# Tuning a minibinder against a Lactobacillaceae acetyltransferase

The starting design was a 72-residue helical minibinder, modelled lying across the strands and loops of a putative acetyltransferase from Lactobacillaceae.

Target sequence: MWHIKSFNELTNQEIWAIYRARAAVFVVDQQSLYQDVDEVDLEALHVFYEEDGELLAYGRVFVKEGDILSFGRVLTVPAARGRGLGKELIQQMMTVMAERFDQKDIEIEAQQHVIELYKRFGFTEVGDIFMDAGVPHILMVTQNEAATK

Starting binder: QRRNLAGLSARAMLVFSELRALRLPPERREEMIRRIRALNREEAGRHGGNWKAVLNDPENAERLREIYREYQ

Backbone model:
């Protein structure tokens, strides 16, 4: 089941599952030392797939400097891989941005190995590869397909 | 909608400039993108290929603001 929740709507168990999954993927697996839990969590919309109490896919949508939409902390757990949940997650976040936000611009920090996935959603590379906590990234941008009112 | 460009980082100005270019007619879009890319190459050279340093350089932010203003 897909969930879209603000921080204050998250249950204690959901917060625990989200931070457990993010720590496993972004800190432990990537061997990166950085502050994974940050102030963005308090303002973001948390988008995740849960099945029988287990978190299988997660991302967060937020507004950043310049009134620009973004998303990040994108993950799928190993047990859920091969089910298309990663692509569904991106589609869910794009839909949330189009339906719930008036901002017209989207910018993300994409890890180098997933650039081609984001291109399929209309993202275009900006600038060049840079290292963030030892992991290669590139900025990518697209326009929000917000409904015309 | 008017946007306040003063004080925005080079990273924000780069993103904003690229997004602005996407909304221009094709000829002006190509012109603006060529100028942004030329600036990026010049600044990358000045920082020894350190793209993160380019994104944090206040001088690069100001040069990007100048380009952006020409296409407002």
């Amino acid at each position: 089941m897909w969930h879209i929740k603000s921080f204050n709507e998250l249950t204690n168990q959901e917060i625990w599952a989200i931070y457990r999954a993010r720590a496993a993927v972004f800190v432990v697996d990537q061997q990166s030392l950085y502050q994974d839990v940050d102030e963005v969590d308090l303002e973001a919309l948390h988008v995740f797939y849960e099945e029988d109490g287990e978190l299988l896919a997660y991302g967060r949508v937020f507004v950043k400097e310049g009134d620009i939409l973004s998303f990040g902390r994108v993950l799928t757990v190993p047990a859920a891989r091969g089910r298309g949940l990663g692509k569904e997650l991106i589609q869910q976040m794009m839909t949330v941005m189009a339906e719930r936000f008036d901002q017209k611009d989207i910018e993300i920090e994409a890890q180098q190995h997933v650039i081609e996935l984001y291109k399929r959603f209309g993202f275009t590379e900006v600038g060049d590869i840079f290292m963030d906590a030892g992991v290669p990234h590139i900025l990518m941008v697209t326009q929000n397909e917000a409904a015309t009112k | 909608q008017r946007r306040n460009l003063a004080g925005l980082s080079a990273r924000a100005m780069l993103v904003f400039s690229e997004l602005r270019a996407l909304r221009l007619p094709p000829e002006r879009r190509e012109e603006m993108i060529r100028r942004i890319r030329a600036l990026n190459r010049e600044e990358a050279g000045r920082h020894g290929g350190n793209w993160k340093a380019v994104l944090n350089d206040p001088e690069n932010a100001e040069r990007l603001r100048e380009i952006y203003r020409e296409y407002q």

The binder's first helix supplied much of the interface. Its Val15, Phe16 and Leu19 covered a patch around the target's Ile68 and Val141, while its Arg11 paired with the target's Glu107 and Glu109. The binder's N-terminal loop reached target residues Glu65 and Asp105, and Trp51, on its third helix, rested against the target's Gly127, Asp128 and Phe130.

Every structure and binding outcome here is a computer model's prediction, with nothing measured in a lab. Each candidate was made from the best design up to that point, called the parent.

## 1. L8H and L19H

With L8H in the N-terminal loop and L19H in the first helix, the modelled interface deteriorated. Leu8 had rested on the target's Glu65, and Leu19 on its Asp105, Val141 and Thr142. With polar histidines in both places, the model could not settle on a binding pose. Lost hydrophobic packing is a plausible cause, though neither change can be singled out. The starting design remained the parent.

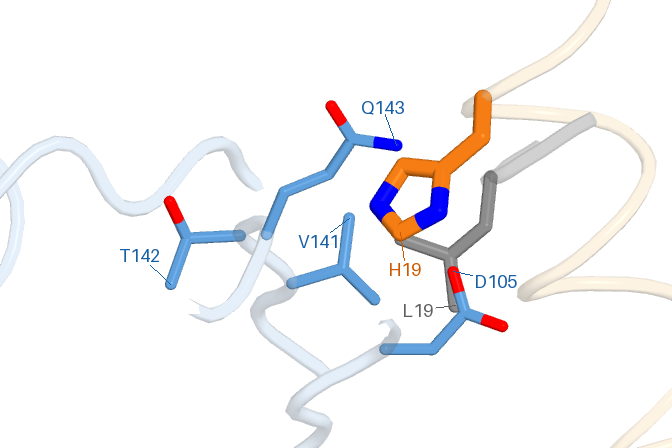
L19H beside target residues Asp105, Val141, Thr142 and Gln143, with the old side chain in gray, the new one in orange and the target's residues in blue. Dashes in these pictures mark polar contacts in a single prediction; the discussion ignores those that don't recur across predictions.

## 2. E18Y

E18Y, in the first helix, was computed to be favorable. Both the glutamate and the tyrosine lay against the target's Val126, but an aromatic ring probably covers a valine better than a side chain ending in a charge. Elsewhere, the binder's Arg3 gained a hydrogen bond to the backbone of target Gly66, while its Ser9 and Leu55 gave up some contact. E18Y was carried forward.

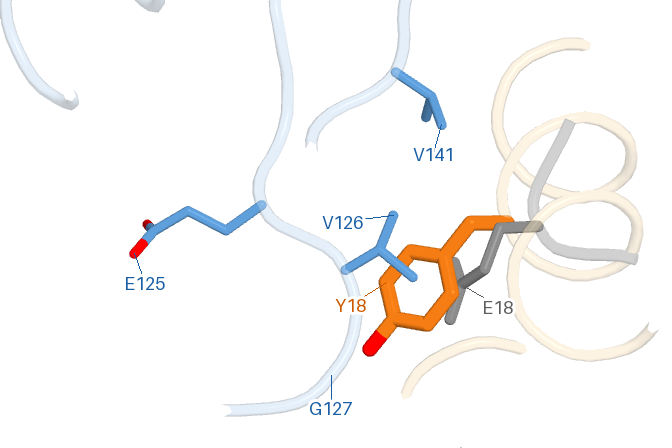
E18Y with the target's Glu125, Val126, Gly127 and Val141.

## 3. L22R and A44K

Combining L22R in the first helix with A44K in the second improved the modelled interface greatly. Leu22 had only grazed the target, whereas arginine hydrogen-bonded to the backbone of its Gly122 and Val141. Ala44 had lacked a consistent partner, and lysine reached the target's Asp128 to form a salt bridge.

Long, basic side chains thus put idle positions to work, although their shares of the gain cannot be separated. The improvement came even as the binder's Arg23 lost its salt bridge to target Asp105. Both changes joined the parent.

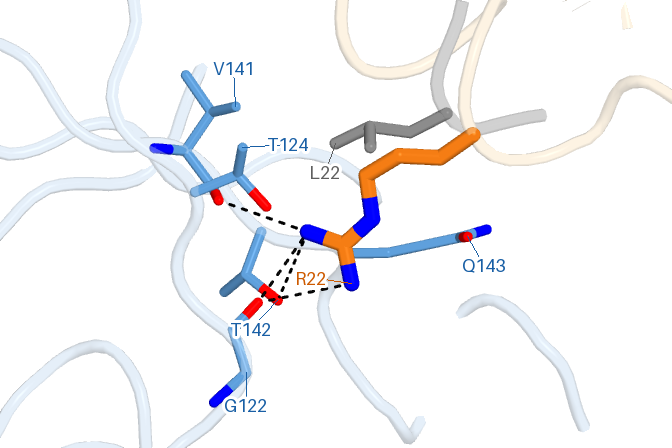
L22R among target residues Gly122, Thr124, Val141, Thr142 and Gln143.

## 4. L14F

L14F, in the first helix, made the design much less likely to bind, by the model. Phenylalanine met the target's Val126 just as leucine had, and the only contact lost was between binder Phe16 and target Asp105. The larger ring may have disturbed how the helix sat, but the contacts hardly explain so large a drop. Leu14 stayed.

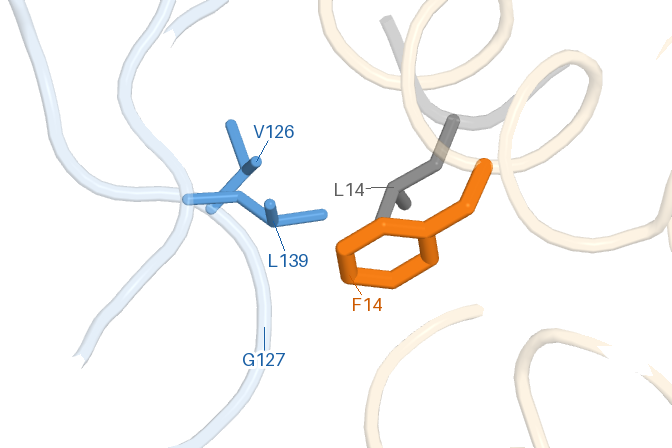
L14F next to the target's Val126, Gly127 and Leu139.

## 5. F16I

The modelled interface improved with F16I, also in the first helix. Phenylalanine had spread over the target's Gly66, Ile68 and Asp105, while isoleucine touched only Ile68. Around it, the binder's Leu8 and Ala12 settled onto target Gly66 and Glu65, and its Arg23 recovered the salt bridge to Asp105, although its Arg22 lost the hydrogen bond to Val141. The more compact side chain may have let its neighbors sit better. This candidate became the parent.

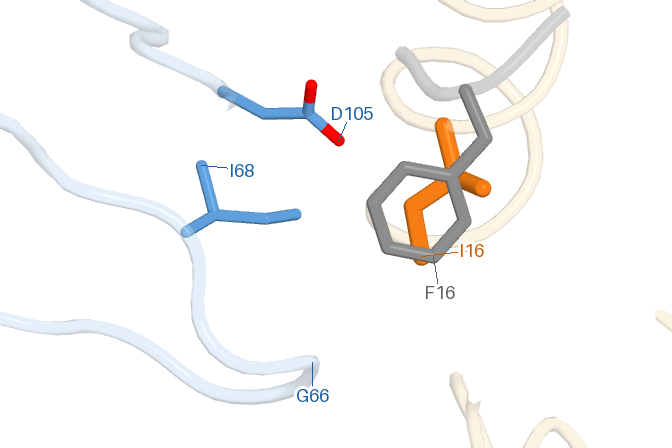
F16I with target residues Gly66, Ile68 and Asp105.

## 6. Q1W and I16V

Q1W at the N-terminus and I16V in the first helix were together computed to be unfavorable. Gln1 had hydrogen-bonded to the target's Lys104, which tryptophan merely brushed. Valine still reached target Ile68, but the binder's Leu8 came off target Gly66 as its Arg3 gained a hydrogen bond there. The cost could reflect the lost glutamine, the shorter side chain at position 16, or both. Neither change was kept.

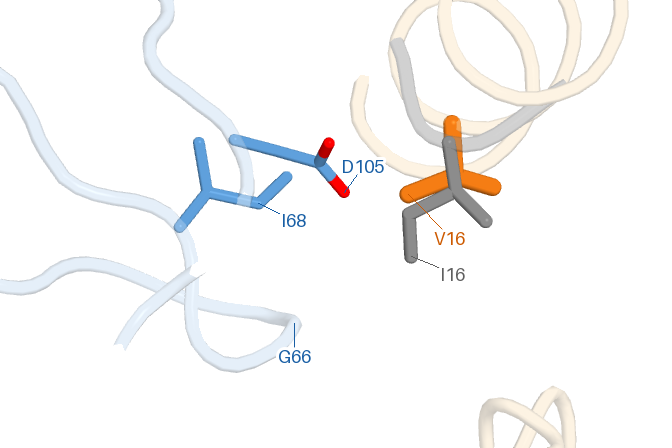
I16V near the target's Gly66, Ile68 and Asp105.

## 7. V15R

With V15R in the first helix, the modelled interface deteriorated sharply. Arginine kept valine's contacts with the target's Ile68, Glu107 and Val141, and even added a salt bridge to Glu107. However, the binder's Leu8 left target Gly66, its Ser9 lost a hydrogen bond to Glu65, and its Arg11 no longer packed against Glu109. A long, charged side chain probably fits this largely hydrophobic spot too poorly for a salt bridge to compensate. The parent kept Val15.

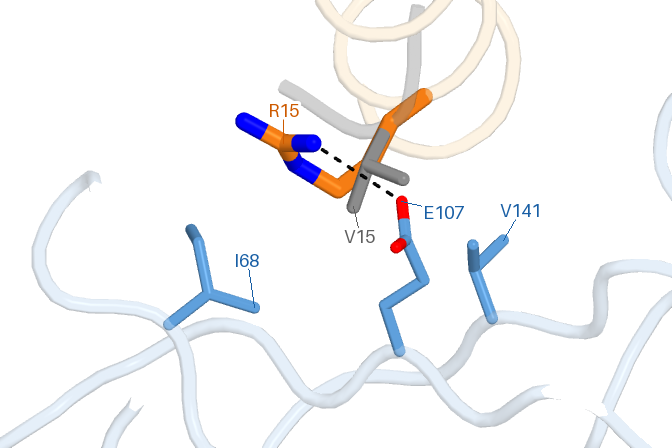
V15R and target residues Ile68, Glu107 and Val141.

## 8. L8Y

By the model, L8Y in the N-terminal loop left the design less likely to bind. Tyrosine lay on the target's Gly66 as leucine had, and the binder's Arg22 regained its hydrogen bond to the backbone of target Val141. These contacts do not account for the decline. The change was dropped.

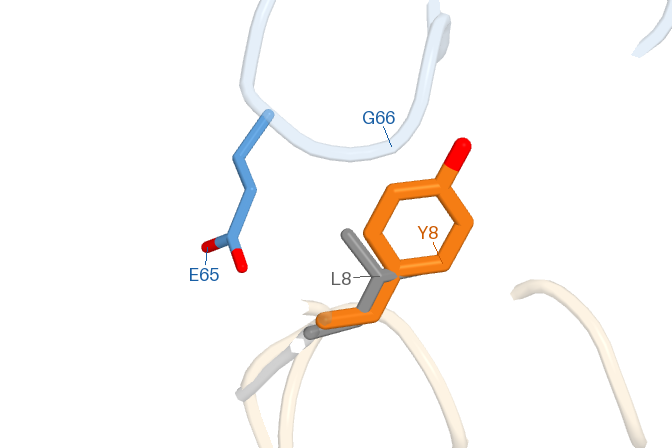
L8Y beside the target's Glu65 and Gly66.

## 9. R11V

R11V, early in the first helix, was computed to be strongly unfavorable. Arg11 had formed salt bridges with the target's Glu107 and Glu109 and leaned on its Leu139. With valine, which has neither the charge nor the reach, no reliable pose emerged. This suggests that pairing with the glutamates anchors the binder and outweighs any repulsion from the target's nearby Lys64. Arg11 was retained.

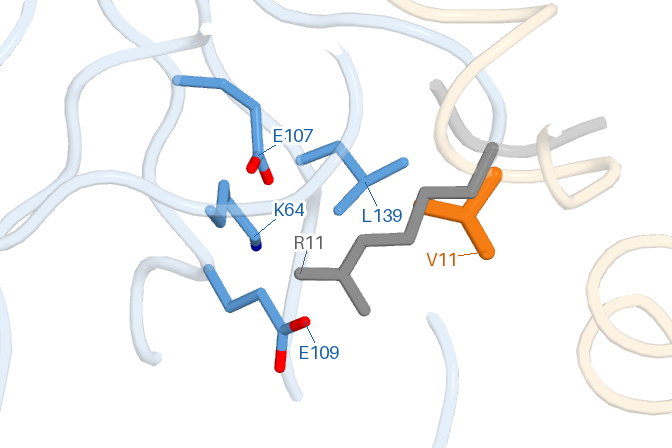
R11V with target residues Lys64, Glu107, Glu109 and Leu139.

## 10. L8P

The loop change L8P caused a large deterioration in the modelled interface. Leucine's contact with target Gly66 disappeared, and proline found no lasting partner. The binder's Arg3 also lost its salt bridge to target Asp105, and its Ser9 and Ala12 let go of Glu65. Proline restricts the backbone and lacks an amide hydrogen, so it may have reshaped the whole loop. The parent was unchanged.

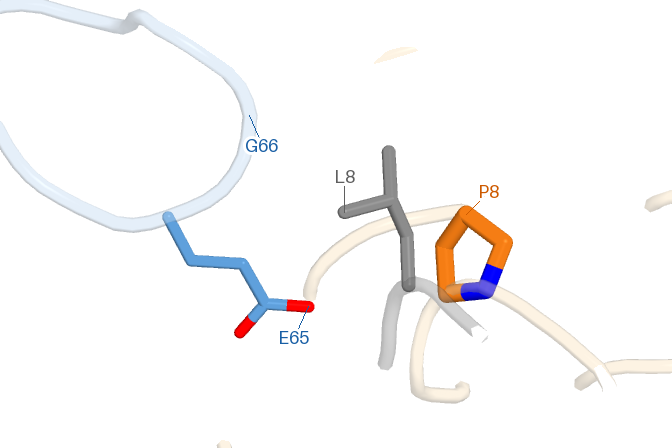
L8P next to target residues Glu65 and Gly66.

## 11. R11A and R23Q

A candidate carrying R11A and R23Q, at opposite ends of the first helix, was far less likely to bind, by the model. The changes removed the charges that had paired with the target's Glu107, Glu109 and Asp105, and the binder could no longer be placed with confidence. Given R11V, losing Arg11 may have been enough, but R23Q was not tried alone. Both arginines stayed.

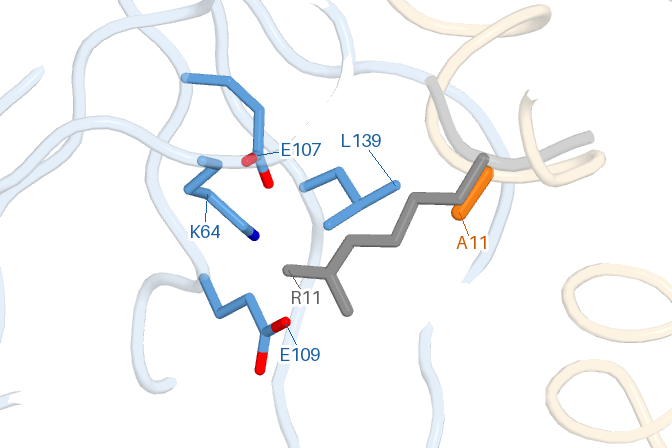
R11A among the target's Lys64, Glu107, Glu109 and Leu139.

## 12. Y18I

Y18I, in the first helix, was computed to be unfavorable. Isoleucine preserved the contact with target Val126, but the binder's Trp51 lost its hydrogen bond to the backbone of target Asp128. Since tyrosine outperformed both glutamate and isoleucine, this position may benefit from a broad ring more than from hydrophobicity alone. Tyr18 remained.

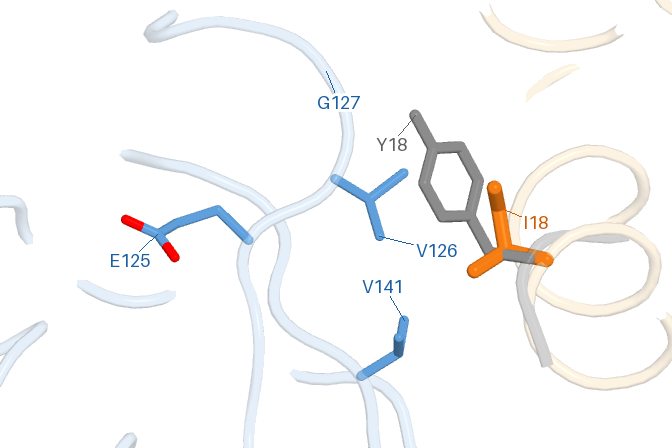
Y18I beside target residues Glu125, Val126, Gly127 and Val141.

## 13. R3N and S9F

When R3N and S9F entered the N-terminal loop together, the modelled interface deteriorated severely. Arg3 had made a salt bridge with the target's Asp105, and Ser9 a hydrogen bond with its Glu65. The candidate had no dependable pose. Asparagine lacks the charge and phenylalanine the hydroxyl, so either or both could have loosened the loop from these acidic residues. The pair was discarded.

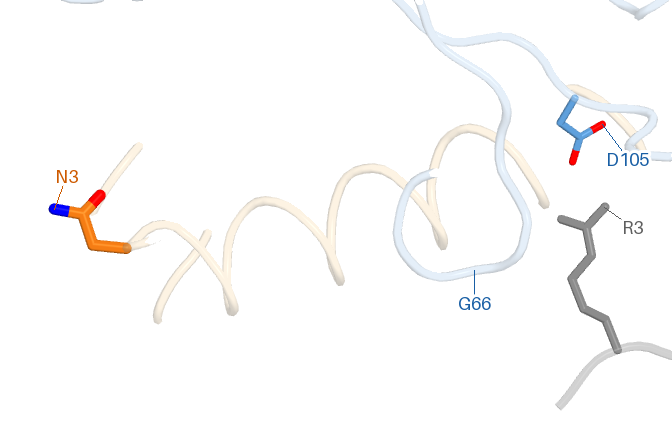
R3N near the target's Gly66 and Asp105, with the candidate laid onto the parent's pose.

## 14. L19V

L19V, in the first helix, was computed to be roughly neutral. Valine kept leucine's contacts with the target's Asp105 and Val141 and traded Thr142 for Gln143. The binder's Arg22 picked up Thr142, while its Arg23 lost the salt bridge to Asp105. A smaller aliphatic residue appeared to be tolerated here, but with no clear gain the parent kept Leu19.

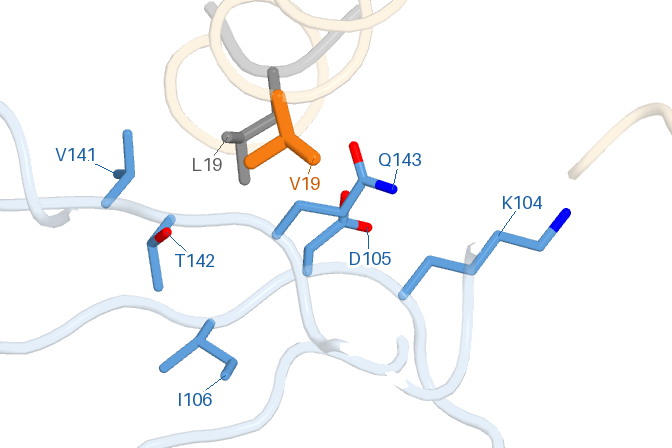
L19V with target residues Lys104 to Ile106 and Val141 to Gln143.

## 15. L14I and K44R

Pairing L14I in the first helix with K44R in the second made binding less likely, by the model. Arginine maintained lysine's salt bridge to target Asp128 and added packing against it, whereas isoleucine only skimmed target Val126, where leucine had sat firmly. That thinner contact is the more obvious suspect, though the changes were not separated. Neither was adopted.

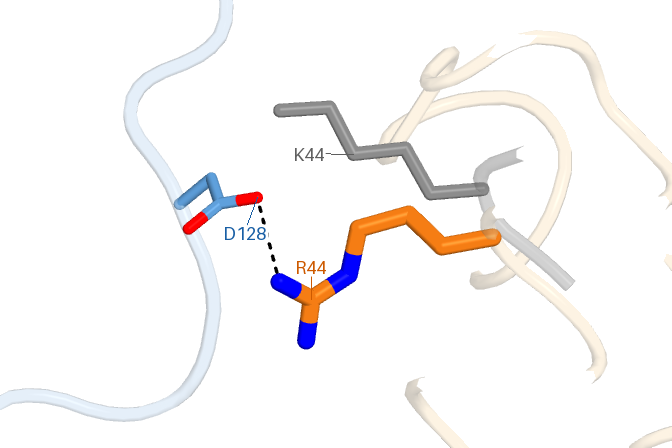
K44R beside the target's Asp128.

## 16. R22H and R23I

R22H and R23I, neighbors late in the first helix, were computed to be unfavorable as a pair. In the parent, Arg22 only brushed the target, and histidine made no consistent contact. Isoleucine replaced Arg23's salt bridge to target Asp105 with a glancing touch on Gln143. That bridge had vanished in candidates 3 and 14 without a net penalty, so reduced positive charge near an acidic surface may also have mattered. The parent stood.

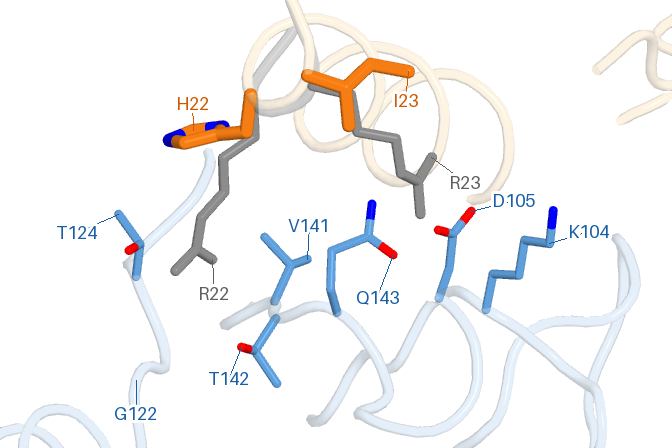
R22H and R23I with target residues including Asp105, Gly122, Val141 and Gln143.

## 17. K52L

With K52L in the third helix, the modelled interface held about steady. Lys52 had paired with target Asp132 in the starting design, but in the parent it only grazed Met131 and Asp132. Leucine instead rested against the target's Phe130. The new hydrophobic contact brought no clear benefit, and the change was not carried forward.

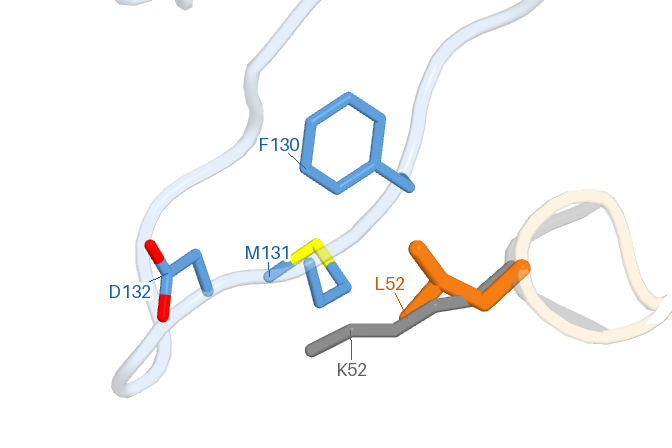
K52L near target residues Phe130, Met131 and Asp132.

## The final design

The best design was candidate 5, which carried F16I, E18Y, L22R and A44K. By the model, it was far more likely to bind than the starting design, and its interface was predicted with confidence.

Final binder: QRRNLAGLSARAMLVISYLRARRLPPERREEMIRRIRALNREEKGRHGGNWKAVLNDPENAERLREIYREYQ

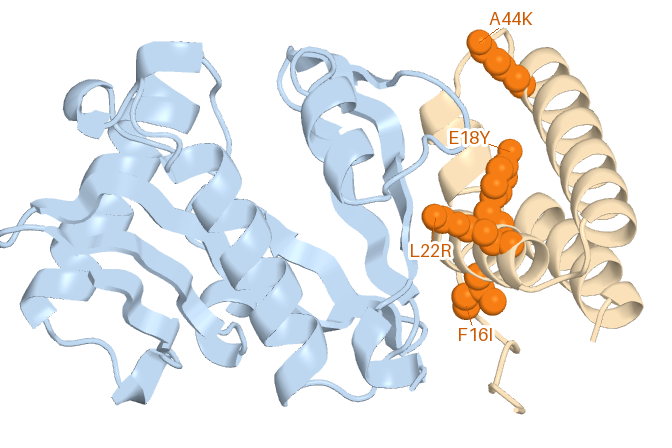
The final complex, with the target in pale blue, the binder in pale orange and the side chains that differ from the start as orange spheres.

## What this target wants from a binder

The predictions favor a closely fitted hydrophobic helix face bordered by positive charges. The clearest charged anchor is the binder's Arg11, facing the target's Glu107 and Glu109. Binder Arg3 and Arg23 opposite target Asp105, Lys44 opposite Asp128, Ser9 opposite Glu65 and an arginine at position 22 also appear useful, though each was changed only alongside another residue.

On the binder's helix face, the model prefers leucine at 14 and tyrosine at 18 over target Val126, valine at 15 and isoleucine at 16 against target Ile68, and leucine or valine at 19 on target Val141. The binder's Trp51 covers the target around Asp128 and Phe130, but was never varied.

The predictions argue against removing the binder's Arg11, placing phenylalanine at 14 or 16, forcing a long charged residue into 15, or exchanging Leu8 for tyrosine or proline. Added bulk or an extra salt bridge seems to help only where the side chain has room to fit.